Side-chain swaps in a nanobody against Caspase-1

Target, Caspase-1 from Nototheniidae (possibly a single domain): MGNVPENVPAEDEIPAEDRVPAEDRVPGGDRMPADQRLSGSVRTQFIDRVSQAVLDQLLDKLLEREAITYSEMTSARVKPQFEKAREVVDTVQRKGAAACRVLIDALREIDPYLYRELDLS

Starting nanobody, numbered sequentially along the chain: DVQLVESGGGLVQPGGSLRLSCAASESSISGYLMAWYRQGPGEQRELVAVILTGGKTKYADSVKGRFTISRDNAKNMVYLLMSNLRPEDTAVYYCNRLSGGPWGQGTQVTVSS

Structure prediction before any mutation:
Amino acid sequence: MGNVPENVPAEDEIPAEDRVPAEDRVPGGDRMPADQRLSGSVRTQFIDRVSQAVLDQLLDKLLEREAITYSEMTSARVKPQFEKAREVVDTVQRKGAAACRVLIDALREIDPYLYRELDLS
Amino acid sequence: DVQLVESGGGLVQPGGSLRLSCAASESSISGYLMAWYRQGPGEQRELVAVILTGGKTKYADSVKGRFTISRDNAKNMVYLLMSNLRPEDTAVYYCNRLSGGPWGQGTQVTVSS
């Protein structure tokens, strides 16, 4: 009853952190790395649905958090909407999960409706 | 909505220097990434310098080492110090938020002997 079973190895066998990066364990996609959360149909829907105005704000946030370089930002910013969206998501994908996390967090701040519709929460 | 007034342009010889000013009103600049753009004759407007909210700066390769962007949030001002000017720097210069917004009239910089 009271003094058991502190030596229960079972709950220590698979640390939750091994499956998901620590910064991704909090609400909103805790169990999947950020680069996986942006793949497949999520990537396609992001490209099809994100507005030009939201994309420009996302680029600002990505540059501020140094998730992308100046060159990457200017290359994407000059493109028309769908090419810009594709370049934004593909650039952070190439740079890895930390950059993808910055994009997802920025989207939640800037367009919480699209963030929810993409099931990123 | 922010209103932006650029000033400080003029005629200068190659190798010379100019300091451009951008006075913002109606809204504070302090939460925004600010930028200078330029548009030469028959050209599209191009980004030349960015200053982040924390003061870090980024530059186009064509102006790196010659131009310096700065900001004074308390005075709601952005500046562009241009040195070692070249004829290719001839353009109308504009400031704006990096995310966009209404454009001002710009200030003409002409580099000519």
């Amino acid at each position: 009853m009271g003094n058991v079973p502190e030596n229960v190895p079972a709950e220590d066998e698979i640390p939750a952190e091994d499956r998901v990066p620590a910064e991704d364990r909090v609400p909103g996609g805790d169990r999947m790395p950020a680069d996986q959360r942006l793949s497949g149909s999520v990537r396609t829907q992001f490209i099809d649905r994100v507005s030009q105005a939201v994309l420009d704000q996302l680029l600002d946030k990505l540059l501020e958090r140094e998730a992308i370089t100046y060159s990457e930002m200017t290359s994407a910013r000059v493109k028309p909407q769908f090419e810009k969206a594709r370049e934004v998501v593909d650039t952070v994908q190439r740079k890895g999960a930390a950059a993808c996390r910055v994009l997802i967090d920025a989207l939640r701040e800037i367009d919480p409706y699209l963030y929810r519709e993409l099931d990123l929460s | 909505d922010v209103q932006l007034v650029e000033s400080g342009g003029g005629l200068v010889q190659p190798g010379g220097s100019l300091r451009l000013s951008c006075a913002a009103s109606e809204s504070s600049i302090s939460g925004y990434l600010m930028a200078w753009y330029r548009q030469g004759p028959g050209e599209q407007r191009e980004l030349v310098a960015v200053i982040l909210t924390g003061g870090k700066t980024k530059y186009a390769d064509s102006v790196k080492g010659r131009f310096t962007i700065s900001r004074d949030n308390a005075k709601n001002m952005v500046y562009l110090l241009m040195s070692n000017l070249r004829p290719e720097d001839t353009a109308v210069y504009y400031c704006n938020r990096l995310s966009g917004g209404p454009w001002g009239q710009g200030t003409q910089v002409t580099v000519s002997s």

All structures and outcomes below were computed rather than measured, so they remain unverified predictions.

1. The swap K56H, in the binder's CDR2 loop, ranked lower than the starting design. Lys56 had formed a salt bridge with the target's Glu66, and with histidine there the model found no reliable binding pose. Histidine is shorter than lysine and mostly uncharged at neutral pH, so it probably could not replace that ion pair. The starting design remained the current lead.

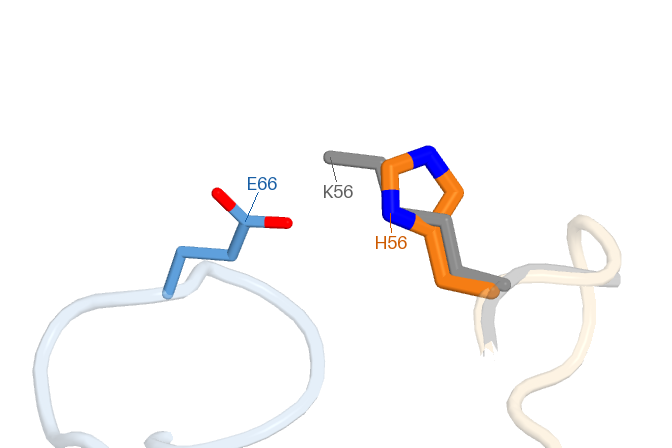
K56H laid onto the earlier design's pose near target Glu66, with the old side chain in gray, the new one in orange and the target in blue. Only one of the repeated predictions is pictured each time, with dashes for its possible hydrogen bonds; only those that persist from model to model count as bonds in the text.

2. G54R, also in CDR2, was favored by the calculation and became the current lead. Gly54 had only grazed the target's Glu64, and the arginine did no more, although the binder's Lys56 now packed against target Glu66. The direct contacts of Arg54 did not explain the gain. An added positive charge may simply have suited this acidic stretch of the target.

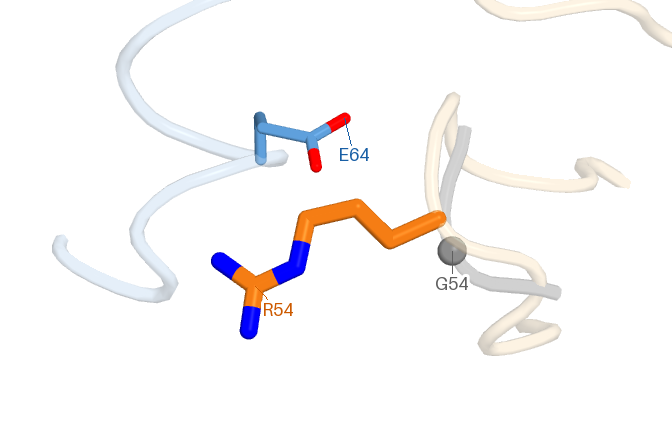
The G54R swap beside target Glu64.

3. In CDR1, L33Y was predicted to impair binding severely. Leu33 had rested against the target's Asp60 and Glu64, which lie about a helical turn apart, whereas the tyrosine mutant could not be placed with confidence. The large, rigid ring was probably too bulky for the space against that helix.

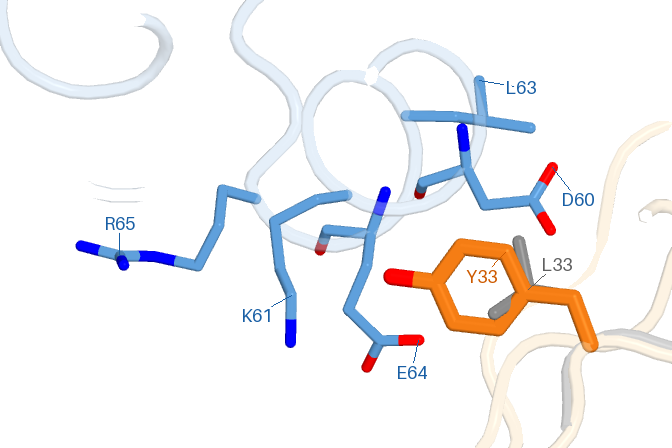
L33Y overlaid on the earlier pose, with target Asp60, Lys61, Leu63, Glu64 and Arg65.

4. The CDR3 mutant S99G ranked far below the current lead. In that lead, Ser99 made only light contact with the target's Asp56, Asp60 and Arg77, yet removing its side chain left the pose uncertain. Such faint contacts hardly accounted for the loss. Glycine gives a backbone more freedom, so it may have loosened a loop shape that serine supported.

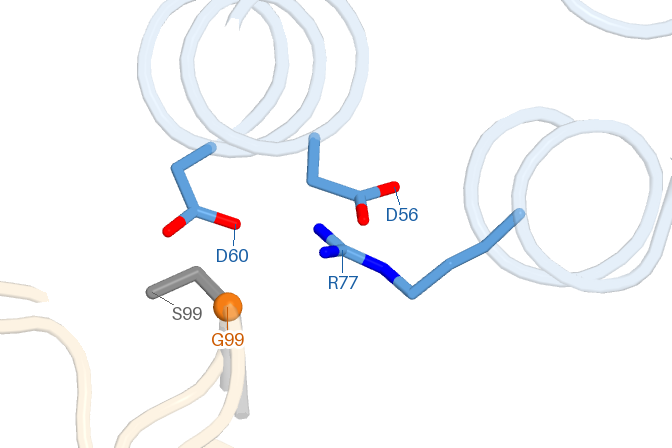
S99G laid onto the earlier pose, near target Asp56, Asp60 and Arg77.

5. S99I put isoleucine at the same position and was strongly disfavored by the calculation. Where serine had brushed the target's Asp56, Asp60 and Arg77, no dependable arrangement emerged for the mutant. A branched hydrocarbon plausibly fitted poorly among those charged groups. Together with the glycine result, this suggested a need for a small, polar side chain.

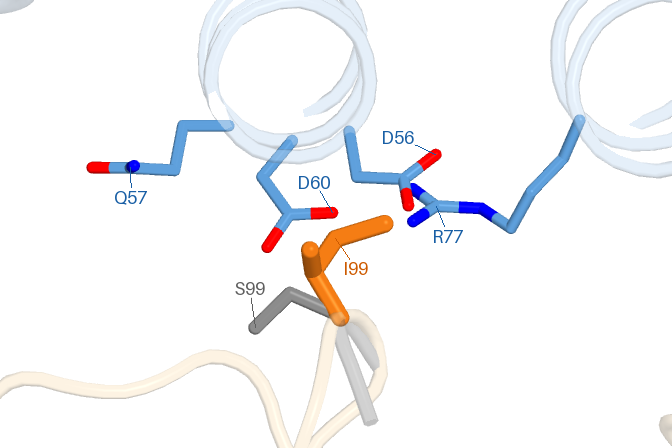
S99I superimposed on the earlier pose, with target Asp56, Gln57, Asp60 and Arg77.

6. L52I, in CDR2, was far inferior by the score. Leu52 had packed against the target's Leu63 and Glu64, and the model could not settle on a pose for its isomer. Leucine and isoleucine have the same atoms, but isoleucine branches one carbon nearer the backbone. The site therefore seemed to depend on the shape of the side chain as well as its hydrophobicity.

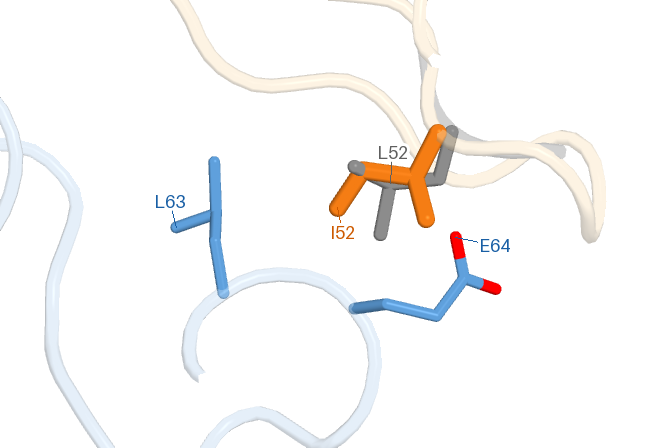
L52I on the earlier design's pose, beside target Leu63 and Glu64.

7. The CDR2 swap V50I ranked much lower than the current lead. Val50 had lain against the target's Tyr70, a natural partner for a small hydrophobic group, but the isoleucine mutant had no trustworthy pose. The swap added just one methylene group, which suggested that there was little spare room here.

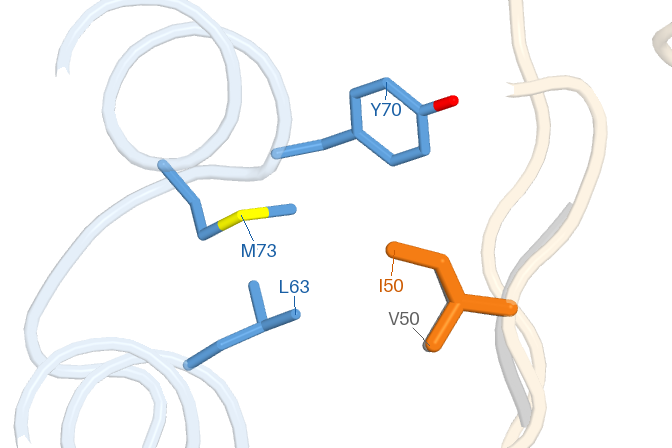
V50I with target Leu63, Tyr70 and Met73.

8. With S99H in CDR3, predicted binding was greatly impaired. Serine's glancing contacts with the target's Asp56, Asp60 and Arg77 gave way to an ill-defined complex. Histidine can form hydrogen bonds as serine can, so polarity alone appeared insufficient, and the size of the ring was the likelier problem.

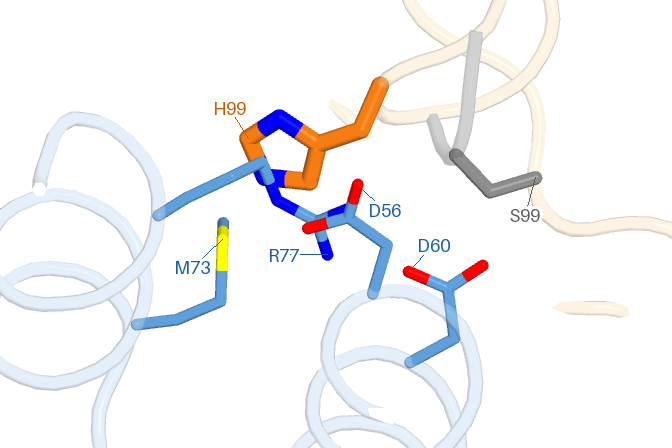
S99H overlaid on the earlier pose, among target Asp56, Asp60, Met73 and Arg77.

9. Y59A, at the end of CDR2, ranked about level with the current lead and was not carried forward. Both Tyr59 and its alanine replacement only skimmed the target's Tyr70. Since the whole ring could be removed without evident cost, it probably contributed little to the interface.

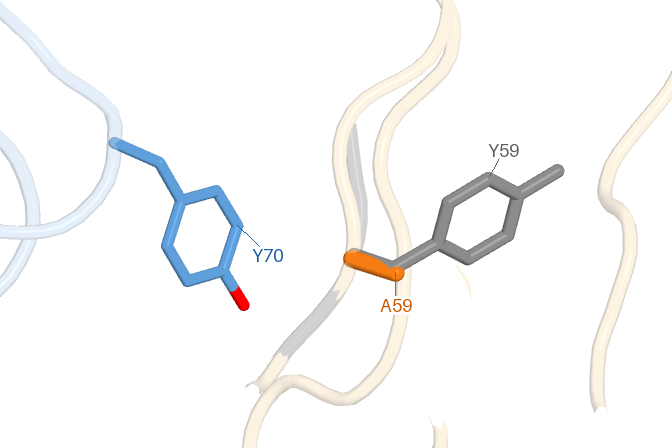
The Y59A swap near target Tyr70.

10. The calculation strongly disfavored K56Y in CDR2. Lys56 had both packed against the target's Glu66 and formed a salt bridge with it, while the tyrosine mutant could not be positioned reliably. Tyrosine offers length and a hydroxyl group but no positive charge. As with histidine, loss of the flexible, charged side chain was the likely cause.

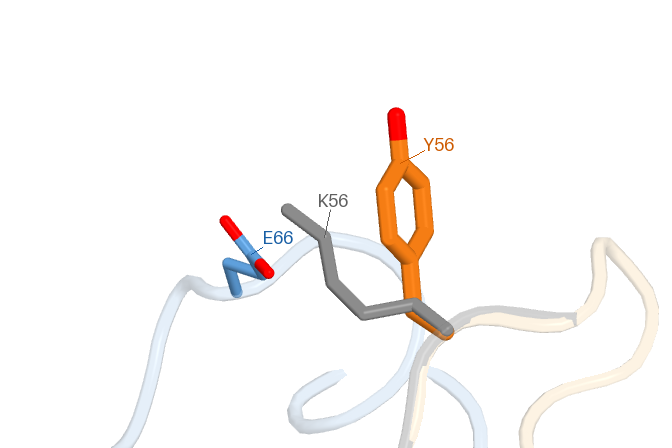
K56Y laid onto the earlier pose, next to target Glu66.

11. L33I, in CDR1, ranked higher and joined G54R in the current lead. Leu33 had packed against the target's Asp60 and Glu64, and Ile33 kept only the Asp60 contact. Elsewhere, the binder's Lys58 gave up a salt bridge with target Glu66 and came to rest on target Leu63. The gain may have come from this adjusted packing. Set beside the tyrosine result, it suggested that a compact aliphatic side chain suited position 33.

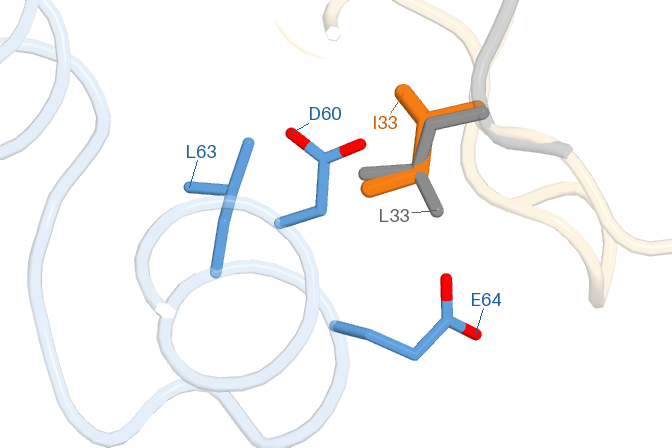
L33I with target Asp60, Leu63 and Glu64.

12. The CDR3 swap L98A was far inferior to the current lead by the score. Leu98 had nestled against the target's Asp60, Met73 and Arg77, and its backbone had formed a hydrogen bond with Arg77. With alanine, the pose became doubtful. Alanine retains the same backbone groups, so the loss most likely reflected the missing hydrocarbon that had spanned those target residues.

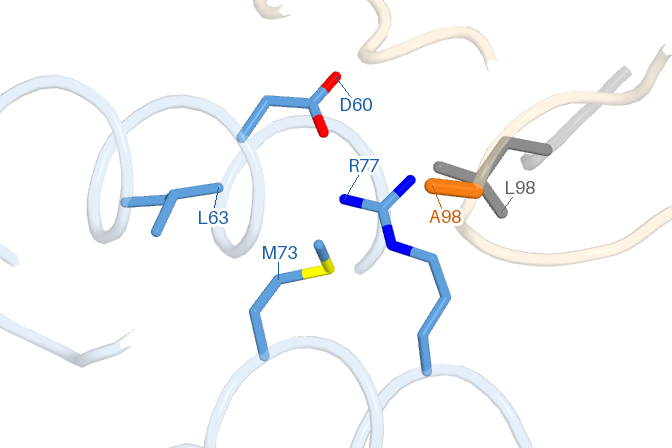
L98A among target Asp60, Leu63, Met73 and Arg77.

13. Y59L, in CDR2, ranked lower than the current lead. Leucine, like the tyrosine it replaced, made only marginal contact with the target's Tyr70, so the contacts offered no explanation. Alanine had been tolerated here in an earlier lead, which pointed to leucine's own shape or the changed background more than to the missing ring.

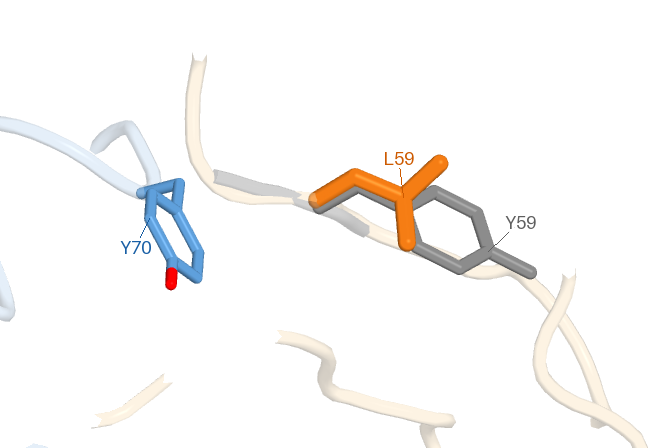
The Y59L swap near target Tyr70.

14. At the neighboring CDR2 position, K58I was predicted to impair binding greatly. Lys58 had packed against the target's Leu63 and Tyr70, and Ile58 kept both partners while also reaching target Pro9. However, the pose shifted, and the binder's Leu98 lost its packing against target Arg77. The short, branched side chain may have been accommodated only at the expense of the fit in CDR3, so that a contact gained locally did not mean a better interface.

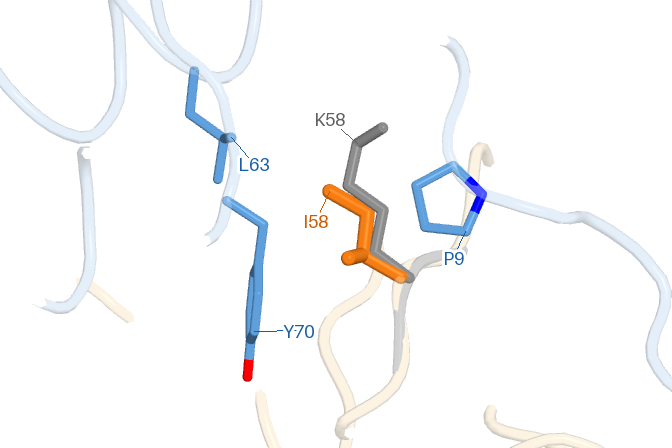
K58I, with the old binder laid onto the new pose, beside target Pro9, Leu63 and Tyr70.

15. K56Y was tried again, now in the lead carrying L33I, and ranked far lower. Lys56 had still been packed against the target's Glu66 and paired with its charge, and tyrosine again left the binding mode unresolved. The preference for lysine thus held in both backgrounds.

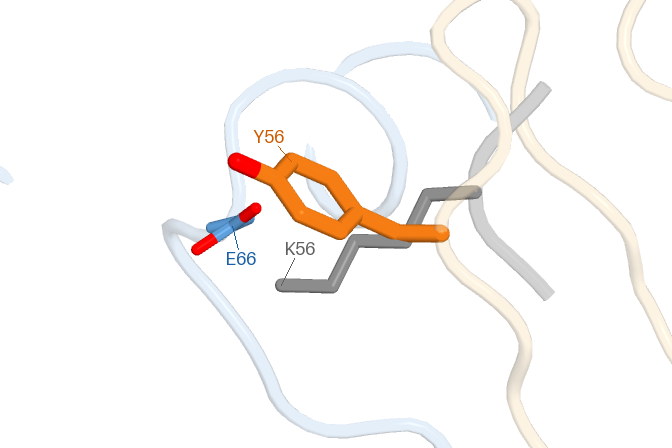
The K56Y swap beside target Glu66.

16. S99Y, in CDR3, was heavily disfavored by the calculation. Serine had remained in loose contact with the target's Asp56, Asp60 and Arg77, and no credible pose was found with tyrosine. Glycine, isoleucine, histidine and tyrosine had now all fared badly here, consistent with a position that tolerated neither added bulk nor added flexibility.

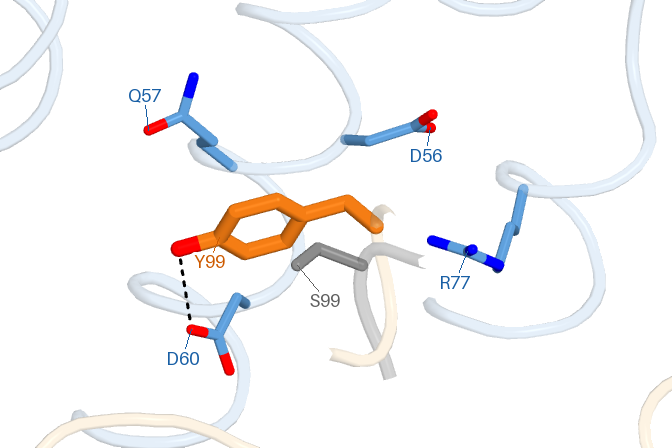
S99Y with target Asp56, Gln57, Asp60 and Arg77.

17. Next door in CDR3, L98G ranked far below the current lead. Leucine had packed against the target's Asp60, Met73 and Arg77, with a hydrogen bond from its backbone to Arg77, but the glycine mutant could not be placed with any certainty. Like alanine, glycine probably left that surface uncovered, and it may also have made the loop more mobile.

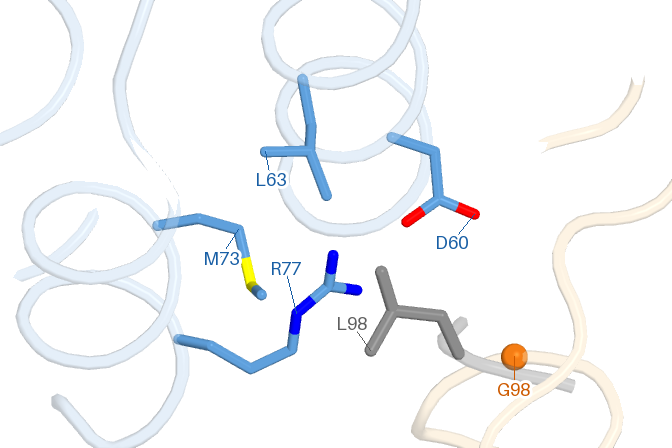
L98G overlaid on the earlier pose, with target Asp60, Leu63, Met73 and Arg77.

18. The CDR2 swap K58Y was predicted to improve binding and entered the current lead alongside G54R and L33I. Tyr58 packed against the target's Leu63 and Tyr70, as lysine had, and an aromatic ring plausibly matched this hydrophobic patch better than a flexible, charged chain or a branched isoleucine. Elsewhere, the binder's Arg54 gained a salt bridge with target Glu66, and its Ser99 settled against target Asp56. The binder's Lys56 stopped packing against Glu66 but kept its salt bridge. These indirect changes may also have contributed.

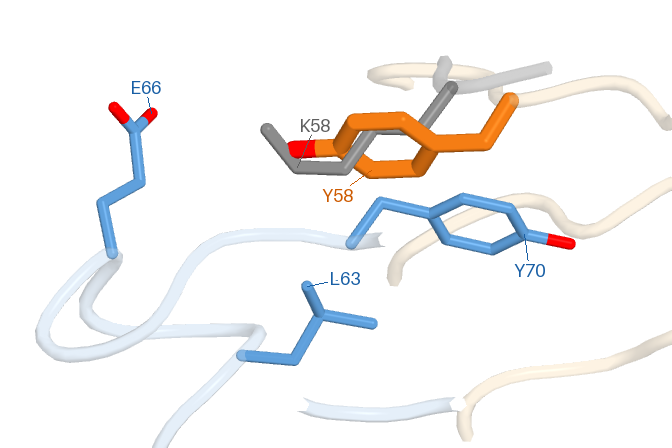
K58Y with target Leu63, Glu66 and Tyr70.

19. L98Y, in CDR3, was much inferior by the score and was not kept. Leucine's packing against the target's Asp60, Met73 and Arg77, and its backbone hydrogen bond to Arg77, gave way to an unreliable pose. With smaller and larger residues both strongly disfavored, this site seemed to call for a nonpolar side chain of about leucine's size and shape.

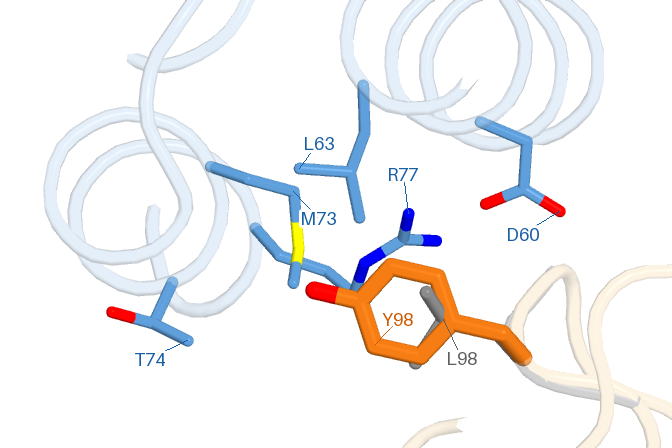
L98Y laid onto the earlier pose, among target Asp60, Leu63, Met73, Thr74 and Arg77.

The best design overall was mutant 18, which carried L33I, G54R and K58Y. It ranked far higher than the starting design, and its interface was predicted with confidence.

Final nanobody: DVQLVESGGGLVQPGGSLRLSCAASESSISGYIMAWYRQGPGEQRELVAVILTRGKTYYADSVKGRFTISRDNAKNMVYLLMSNLRPEDTAVYYCNRLSGGPWGQGTQVTVSS

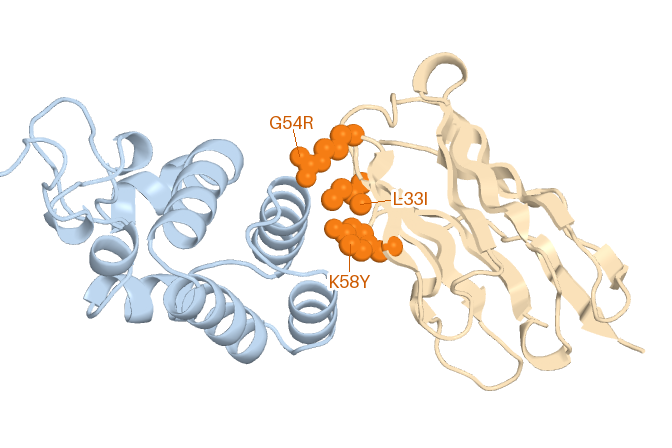
The whole final complex, with the target in pale blue, the binder in pale orange and the side chains that differ from the start as orange spheres.

The predictions favored a binder that met a mostly helical target site with two kinds of chemistry. The first was positive charge and hydrogen bonding opposite the target's acidic Glu64 and Glu66. In the final design, the binder's Arg54 formed salt bridges with both, Lys56 paired with Glu66, and Thr53 and Arg54 made hydrogen bonds to Glu64. The second was closely fitted hydrophobic packing around the target's Leu63 and Tyr70. There the binder's Val50 lay against Tyr70, Leu52 against Leu63 and Glu64, and the aromatic Tyr58 against both Leu63 and Tyr70.

Outside CDR2, the calculation preferred a compact aliphatic residue at binder position 33, with isoleucine against the target's Asp60. At position 98 it favored leucine, spanning the target's Asp60, Met73 and Arg77. At position 99 it favored the small, polar serine, which in the final design packed against the target's Asp56 and Gln57 and formed a hydrogen bond from its backbone to Asp60.

The changes to avoid, according to the predictions, were replacing the charged Lys56 with histidine or tyrosine, putting a bulky ring at position 33, and either shrinking or enlarging the side chains at positions 98 and 99. Position 59 accepted alanine but was worse with leucine, and offered no gain. Isoleucine, favored at position 33, was strongly disfavored at 50, 52 and 58, so the predictions rewarded a hydrophobic side chain only where its shape appeared to suit that part of the target.